# An antibody Fv against Bradyrhizobium YunG

The target is YunG from Bradyrhizobium: MSFDPDDVHRALCRAWSLATASQWTASNPAAGQCNVTSLLIHELFGGELLKTPLPAGEHFYNRIGGKRYDFTASQFDAPIDYLDLPASRADAERGATRDELAELRAAFGKRSSRSEG

The starting Fv, numbered sequentially along each chain: VH: QVQLQQSGPRLVRPSQTLSLTCAISGDSVTAKRTIWSWIRQSPSRGLEWLGRTFYNSQWLNDYAVSVKSRITVNPDTSRNQFTLQLNSVTPEDTALYYCARASTTPTEPAGDAFDYWGQGTLVTVSS VL: QSALTQPASVSGSPGQSITISCTGTSSDVRLMKLLNWYQQHPDKAPKVLLYEVSKRASGVSSRFSGSKSGNTASLTISGLQAEDQADYHCSSLNSDNLTVFGGGTKLTVL

Backbone model:
Amino acid sequence: MSFDPDDVHRALCRAWSLATASQWTASNPAAGQCNVTSLLIHELFGGELLKTPLPAGEHFYNRIGGKRYDFTASQFDAPIDYLDLPASRADAERGATRDELAELRAAFGKRSSRSEG
Amino acid sequence: QVQLQQSGPRLVRPSQTLSLTCAISGDSVTAKRTIWSWIRQSPSRGLEWLGRTFYNSQWLNDYAVSVKSRITVNPDTSRNQFTLQLNSVTPEDTALYYCARASTTPTEPAGDAFDYWGQGTLVTVSS
Amino acid sequence: QSALTQPASVSGSPGQSITISCTGTSSDVRLMKLLNWYQQHPDKAPKVLLYEVSKRASGVSSRFSGSKSGNTASLTISGLQAEDQADYHCSSLNSDNLTVFGGGTKLTVL
């Protein structure tokens, strides 16, 4: 399984929608997406789920191949403090509905398809 | 205070490329949570969104289906501007062209609405 | 892409209230949550009035209000004034999350 962060991020930006988080807007497509996104990336590429506390609640992201990836970092106005605390799937699932995750999985699959020409 | 100043030719021949520039003052083309768009207006089509560029750790672009095969919107960070290129124009591309900003920053709440517009450039496509 | 349908024109007399509708054709009514309204006077760029259905942009009079029901958004102008005579445009997203505009409504103040 090949993991290209730039291609993954580009596909995520096109896959995020109001169906994957109610906070979505065109200018801030990552808003509210951290739970469903970290779960999907973990499902597809393995690695570890991570979290860090923020005033508004826990923020979820991934470690893949020993490196931190916060694909939803663009939702924030300023850099955040990453504590890289271990997270379980259950932790991340508390902030994501089954329908939201299913929608992101389907939309990402469509937008991550690429032909080598 | 944000201002968008447009420039470019007002007459373009059929089959040529229409090129317009939008210079930004009071903001940055790389501003977070901010989208830079081109929109045109004609009597027959009304307002028509053409495409956008925005920076989200990488440059991203989206284009309207009607023009997707012919359009490019490019940022220019060194000059703090963005451009429209519309290839292979026909007389049906005659319109008043606007650049516009949409931003959801905390200090200027207008959601994804276009809160600042350029002055408009009437482009005529004819022989 | 999905269209937003507006009446071509509406009219009212000073002091009255009028309503301009904007109806989407998409089955995804969530897209109406992001509906915006613009006012455009002749020879001027559009100016945002409302965003996210009912939120007023800075400096916009409380005479302008917005609502939605299902796939239809409404702009209501109360206490109609001569300077309200303008074109009014709605915009939202289509099913591909790209911006679309309605056809526009010319408001005539009699």

All structures and outcomes here come from computational predictions assessed at the interface, and none is measured.

## The target's W24 loop and D77

The first mutant carries VL N97I and is predicted to bind about as well as the starting design, which remains the template, meaning the best design so far. Isoleucine rests against target W24, as asparagine does. Elsewhere, hydrogen bonds from VH K32 to the target D77 backbone and from VH Q58 to target H9 drop out at little apparent cost.

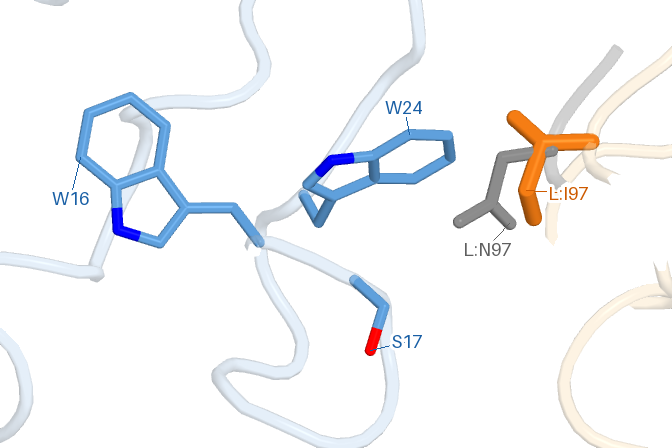
VL N97I is shown with the old side chain in gray, the new one in orange, and target W16, S17 and W24 in blue. Each close-up shows one of several predicted models, with close polar atoms joined by dashes; the description keeps to bonds found in a majority of the models.

Grafting VH R33G and VL L34F onto the template greatly loosens its predicted grip, and neither is kept. In the template, VH R33 lies against target N28 and forms a salt bridge with target D77, while VL L34 contacts target L18 and W24. The mutant cannot be placed reliably on the target, and the pair alone does not tell us which mutation is responsible.

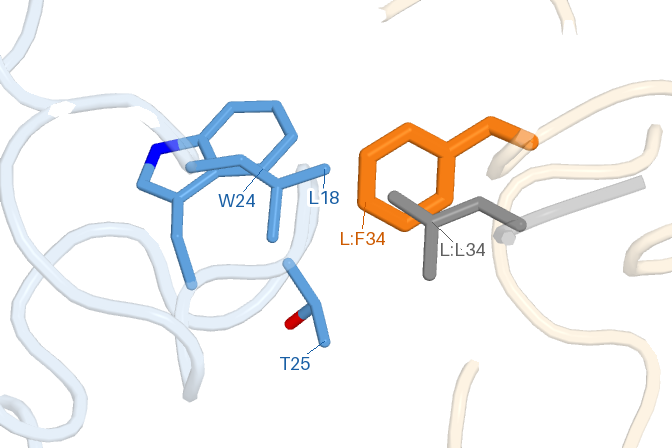
VL L34F is shown beside target L18, W24 and T25.

For the VL L31Y mutant, the computed strength of binding grows, and it becomes the template. Leucine at this CDR-L1 position only grazes target L18, whereas tyrosine packs against it. Nearby, VL K33 also gains contact with target L18 and a hydrogen bond to the target S22 backbone, so the benefit may come from how the loop settles as much as from the ring itself.

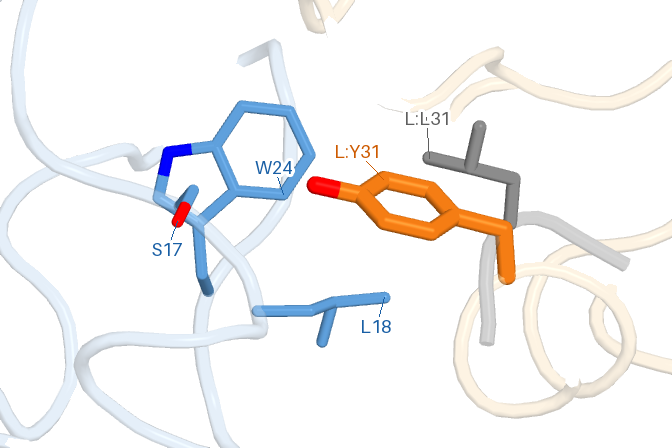
VL L31Y is shown with target S17, L18 and W24.

With VH R33G alone, the binder is expected to bind far less tightly, so the arginine stays. From CDR-H1 it contacts target N28, hydrogen-bonds to the target Q75 backbone and pairs with target D77. Glycine has neither the reach nor the charge for this, and no dependable complex emerges. This mutation could account for the double mutant's loss, which leaves VL L34F unjudged.

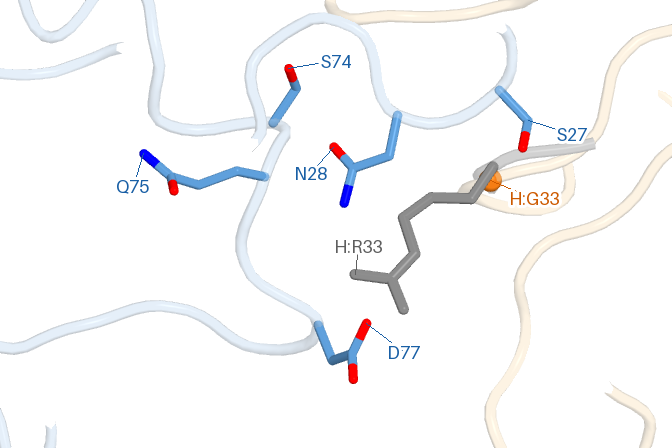
VH R33G is shown with target S27, N28, S74, Q75 and D77.

Once VH D112T is introduced, the binder is predicted to hold the target far more loosely, and the template stands. This CDR-H3 aspartate sits against target T25 and A26, hydrogen-bonding to the backbone of target A26 and S27 and to the S27 side chain. Threonine gives no trustworthy binding mode, probably because a neutral, branched side chain cannot replace a carboxylate in that network.

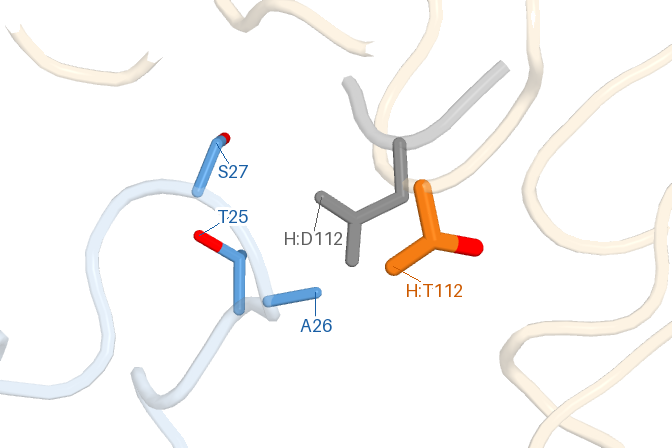
VH D112T is shown against target T25, A26 and S27.

Putting VL K33N into the template sharply weakens its modelled grip, so lysine is retained. The lysine lies along target L18 and reaches the target S22 backbone, a span that asparagine is probably too short to cover. The mutant's placement is too uncertain to confirm this, and since the starting design manages without those contacts, they may not explain the whole loss.

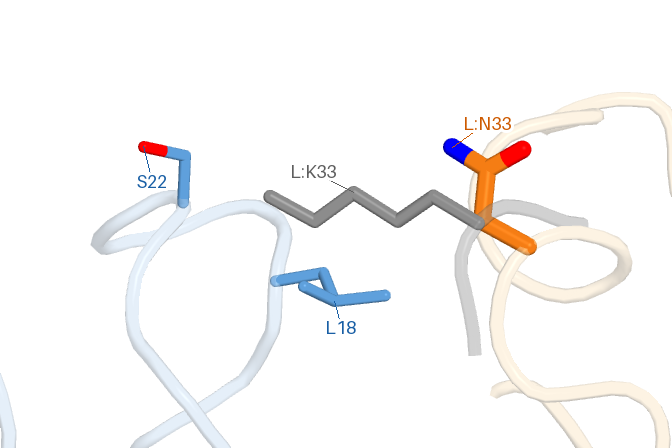
VL K33N is shown next to target L18 and S22.

## CDR-H2 and CDR-H3

For VH N56V, predicted binding strengthens, and the mutation joins the template. The CDR-H2 asparagine hydrogen-bonds to target S74, while valine gives up that bond and leans on target H9. A compact nonpolar group may suit this spot because it can be buried without the cost of stripping water from an amide.

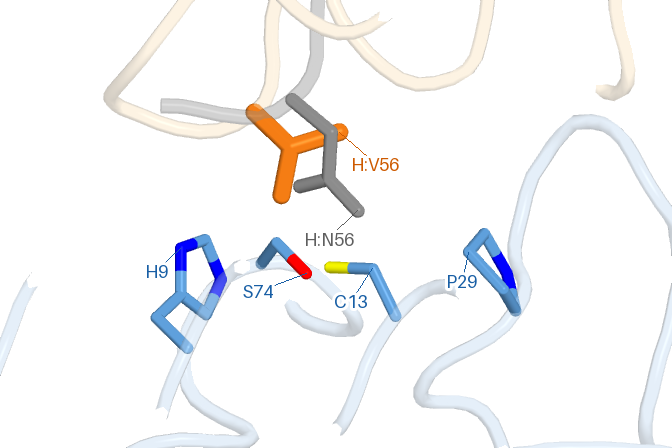
VH N56V is shown among target H9, C13, P29 and S74.

With VH T104N, the binder is expected to bind about as tightly, and the template keeps threonine. The CDR-H3 threonine hydrogen-bonds to target S27, which asparagine merely brushes. That bond seems to matter little, perhaps because VH D112 also holds the same serine.

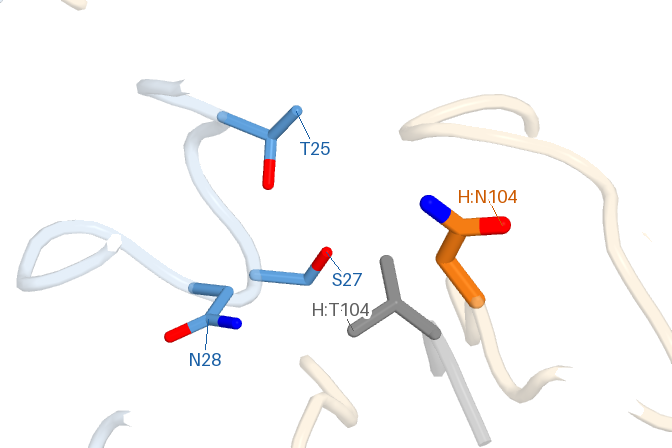
VH T104N is shown with target T25, S27 and N28.

## Around target R14

Once VL N97K is in place, the binder is predicted to bind more tightly, and this mutant becomes the template. By now the CDR-L3 asparagine hydrogen-bonds to the target W16 backbone as well as touching target W24. Lysine keeps both interactions, adds a hydrogen bond to the target R14 backbone and lies against target S17. Its long, positive side chain plausibly suits the carbonyls exposed where the helix ends, enough to outweigh the like charge of nearby target R111.

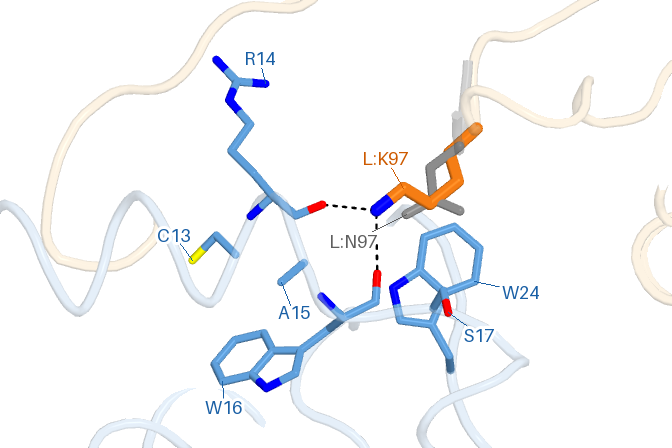
VL N97K is shown with target C13 through S17 and W24.

Grafting VL K97L onto the template loosens its computed grip by a wide margin, so lysine stays. Leucine still contacts target S17 and W24 but loses the hydrogen bonds to the backbone of target R14 and W16, which points to the amino group as the valuable part. That also fits the neutral result for VL N97I, where the starting asparagine had no such bond to lose.

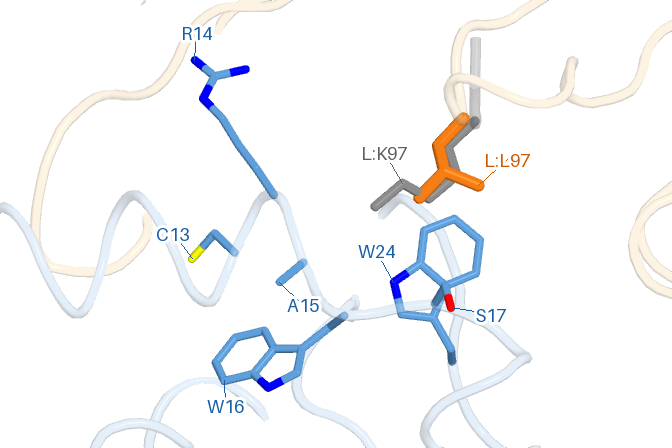
VL K97L is shown with target C13 through S17 and W24.

For the VH N61D mutant, the modelled strength of binding is little changed, and the mutation is not carried forward. This CDR-H2 residue hydrogen-bonds to target R14 through its own backbone, which either amino acid can do. The added charge brings no evident gain. Elsewhere, VH R33 loses a hydrogen bond to the target F76 backbone, VH V56 loses contact with target C13, and VH D112 with target T25.

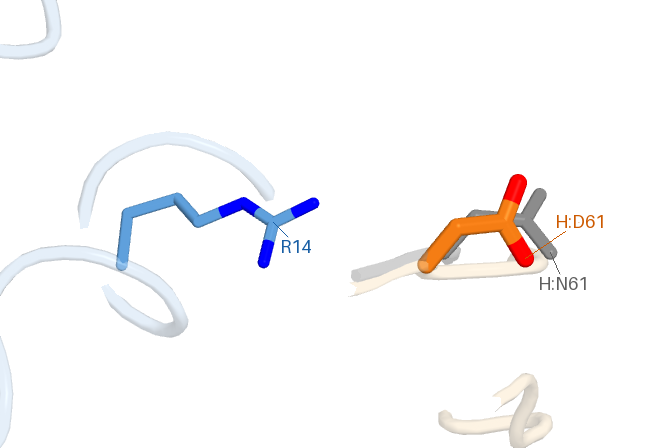
VH N61D is shown beside target R14.

## CDR-L1 and CDR-H1

With VL Y31I, the binder is expected to bind about as tightly, and tyrosine remains. Here the ring lies against target L18 and W24, whereas isoleucine scarcely reaches L18. VL R30 loses contact with target L18 and VL K97 with target S17, while VH V56 gains it with target H9. The contacts do not explain why isoleucine matches tyrosine when leucine fell short, but the ring appears dispensable in this template.

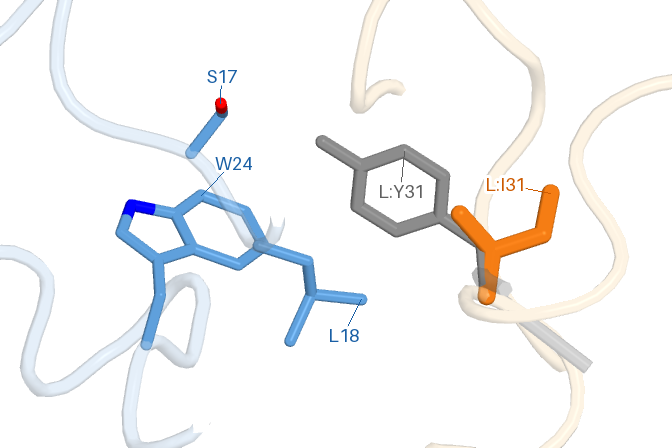
VL Y31I is shown with target S17, L18 and W24.

Once VH K32S is introduced, the binder is predicted to bind much as before, so the template is unchanged. Lysine hydrogen-bonds to the target D77 backbone, while serine makes no lasting contact with the target. A flexible lysine may gain little from such a bond over one with water.

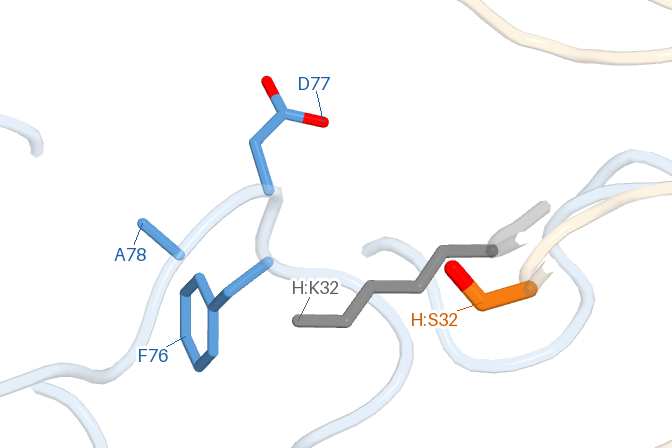
VH K32S is shown near target F76, D77 and A78.

## CDR-H2 and the target's H9 helix

Adding VH F54L and VH Q58F together improves the template's predicted grip, and both are kept. VH F54 has no stable contact with the target, but the smaller leucine settles against target S27 and P29. VH Q58 touches target R10 and hydrogen-bonds to the target D6 backbone. Phenylalanine trades that bond for packing across target H9, R10 and C13, a helix face that plausibly suits a flat ring.

Around them, VH K32 now packs against target D77, VH V56 against target S74 and VH L60 against target R14. VH V56 leaves target C13, and hydrogen bonds from VH R33 to the target F76 backbone and from VH S57 to target H9 disappear. Better overall packing is the likely explanation, though neither mutation can be credited separately.

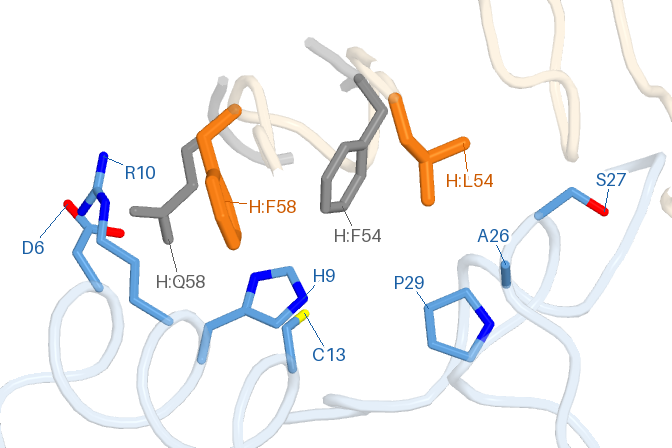
VH Q58F and VH F54L are shown with target D6, H9, R10, C13, A26, S27 and P29.

## The whole interface

The best design combines VH F54L, N56V and Q58F with VL L31Y and N97K. Its interface is modelled with confidence, and it is predicted to bind far better than the starting Fv.

Its sequence is: VH: QVQLQQSGPRLVRPSQTLSLTCAISGDSVTAKRTIWSWIRQSPSRGLEWLGRTLYVSFWLNDYAVSVKSRITVNPDTSRNQFTLQLNSVTPEDTALYYCARASTTPTEPAGDAFDYWGQGTLVTVSS VL: QSALTQPASVSGSPGQSITISCTGTSSDVRYMKLLNWYQQHPDKAPKVLLYEVSKRASGVSSRFSGSKSGNTASLTISGLQAEDQADYHCSSLNSDKLTVFGGGTKLTVL

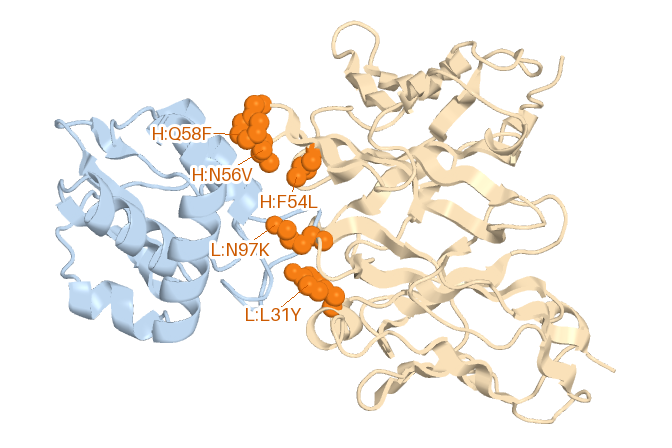
The final complex is shown with the target in pale blue, the binder in pale orange, and the side chains that differ from the start as orange spheres.

The predictions favor a binder anchored by polar side chains that reach the target's backbone. These are arginine at VH 33 for target Q75 and the charge of D77, aspartate at VH 112 for target A26 and S27, lysine at VL 33 for target S22, and lysine at VL 97 for target R14 and W16.

Around those anchors they favor nonpolar packing: valine at VH 56, leucine at VH 54 together with phenylalanine at VH 58, and tyrosine at VL 31 near target L18, where isoleucine does about as well. VH 32, 61 and 104 tolerate the substitutions tried, so a hydrogen bond alone does not mark a side chain as essential. The changes to avoid are those that strip an anchor of its charge and reach, since each one tried carries a large predicted penalty.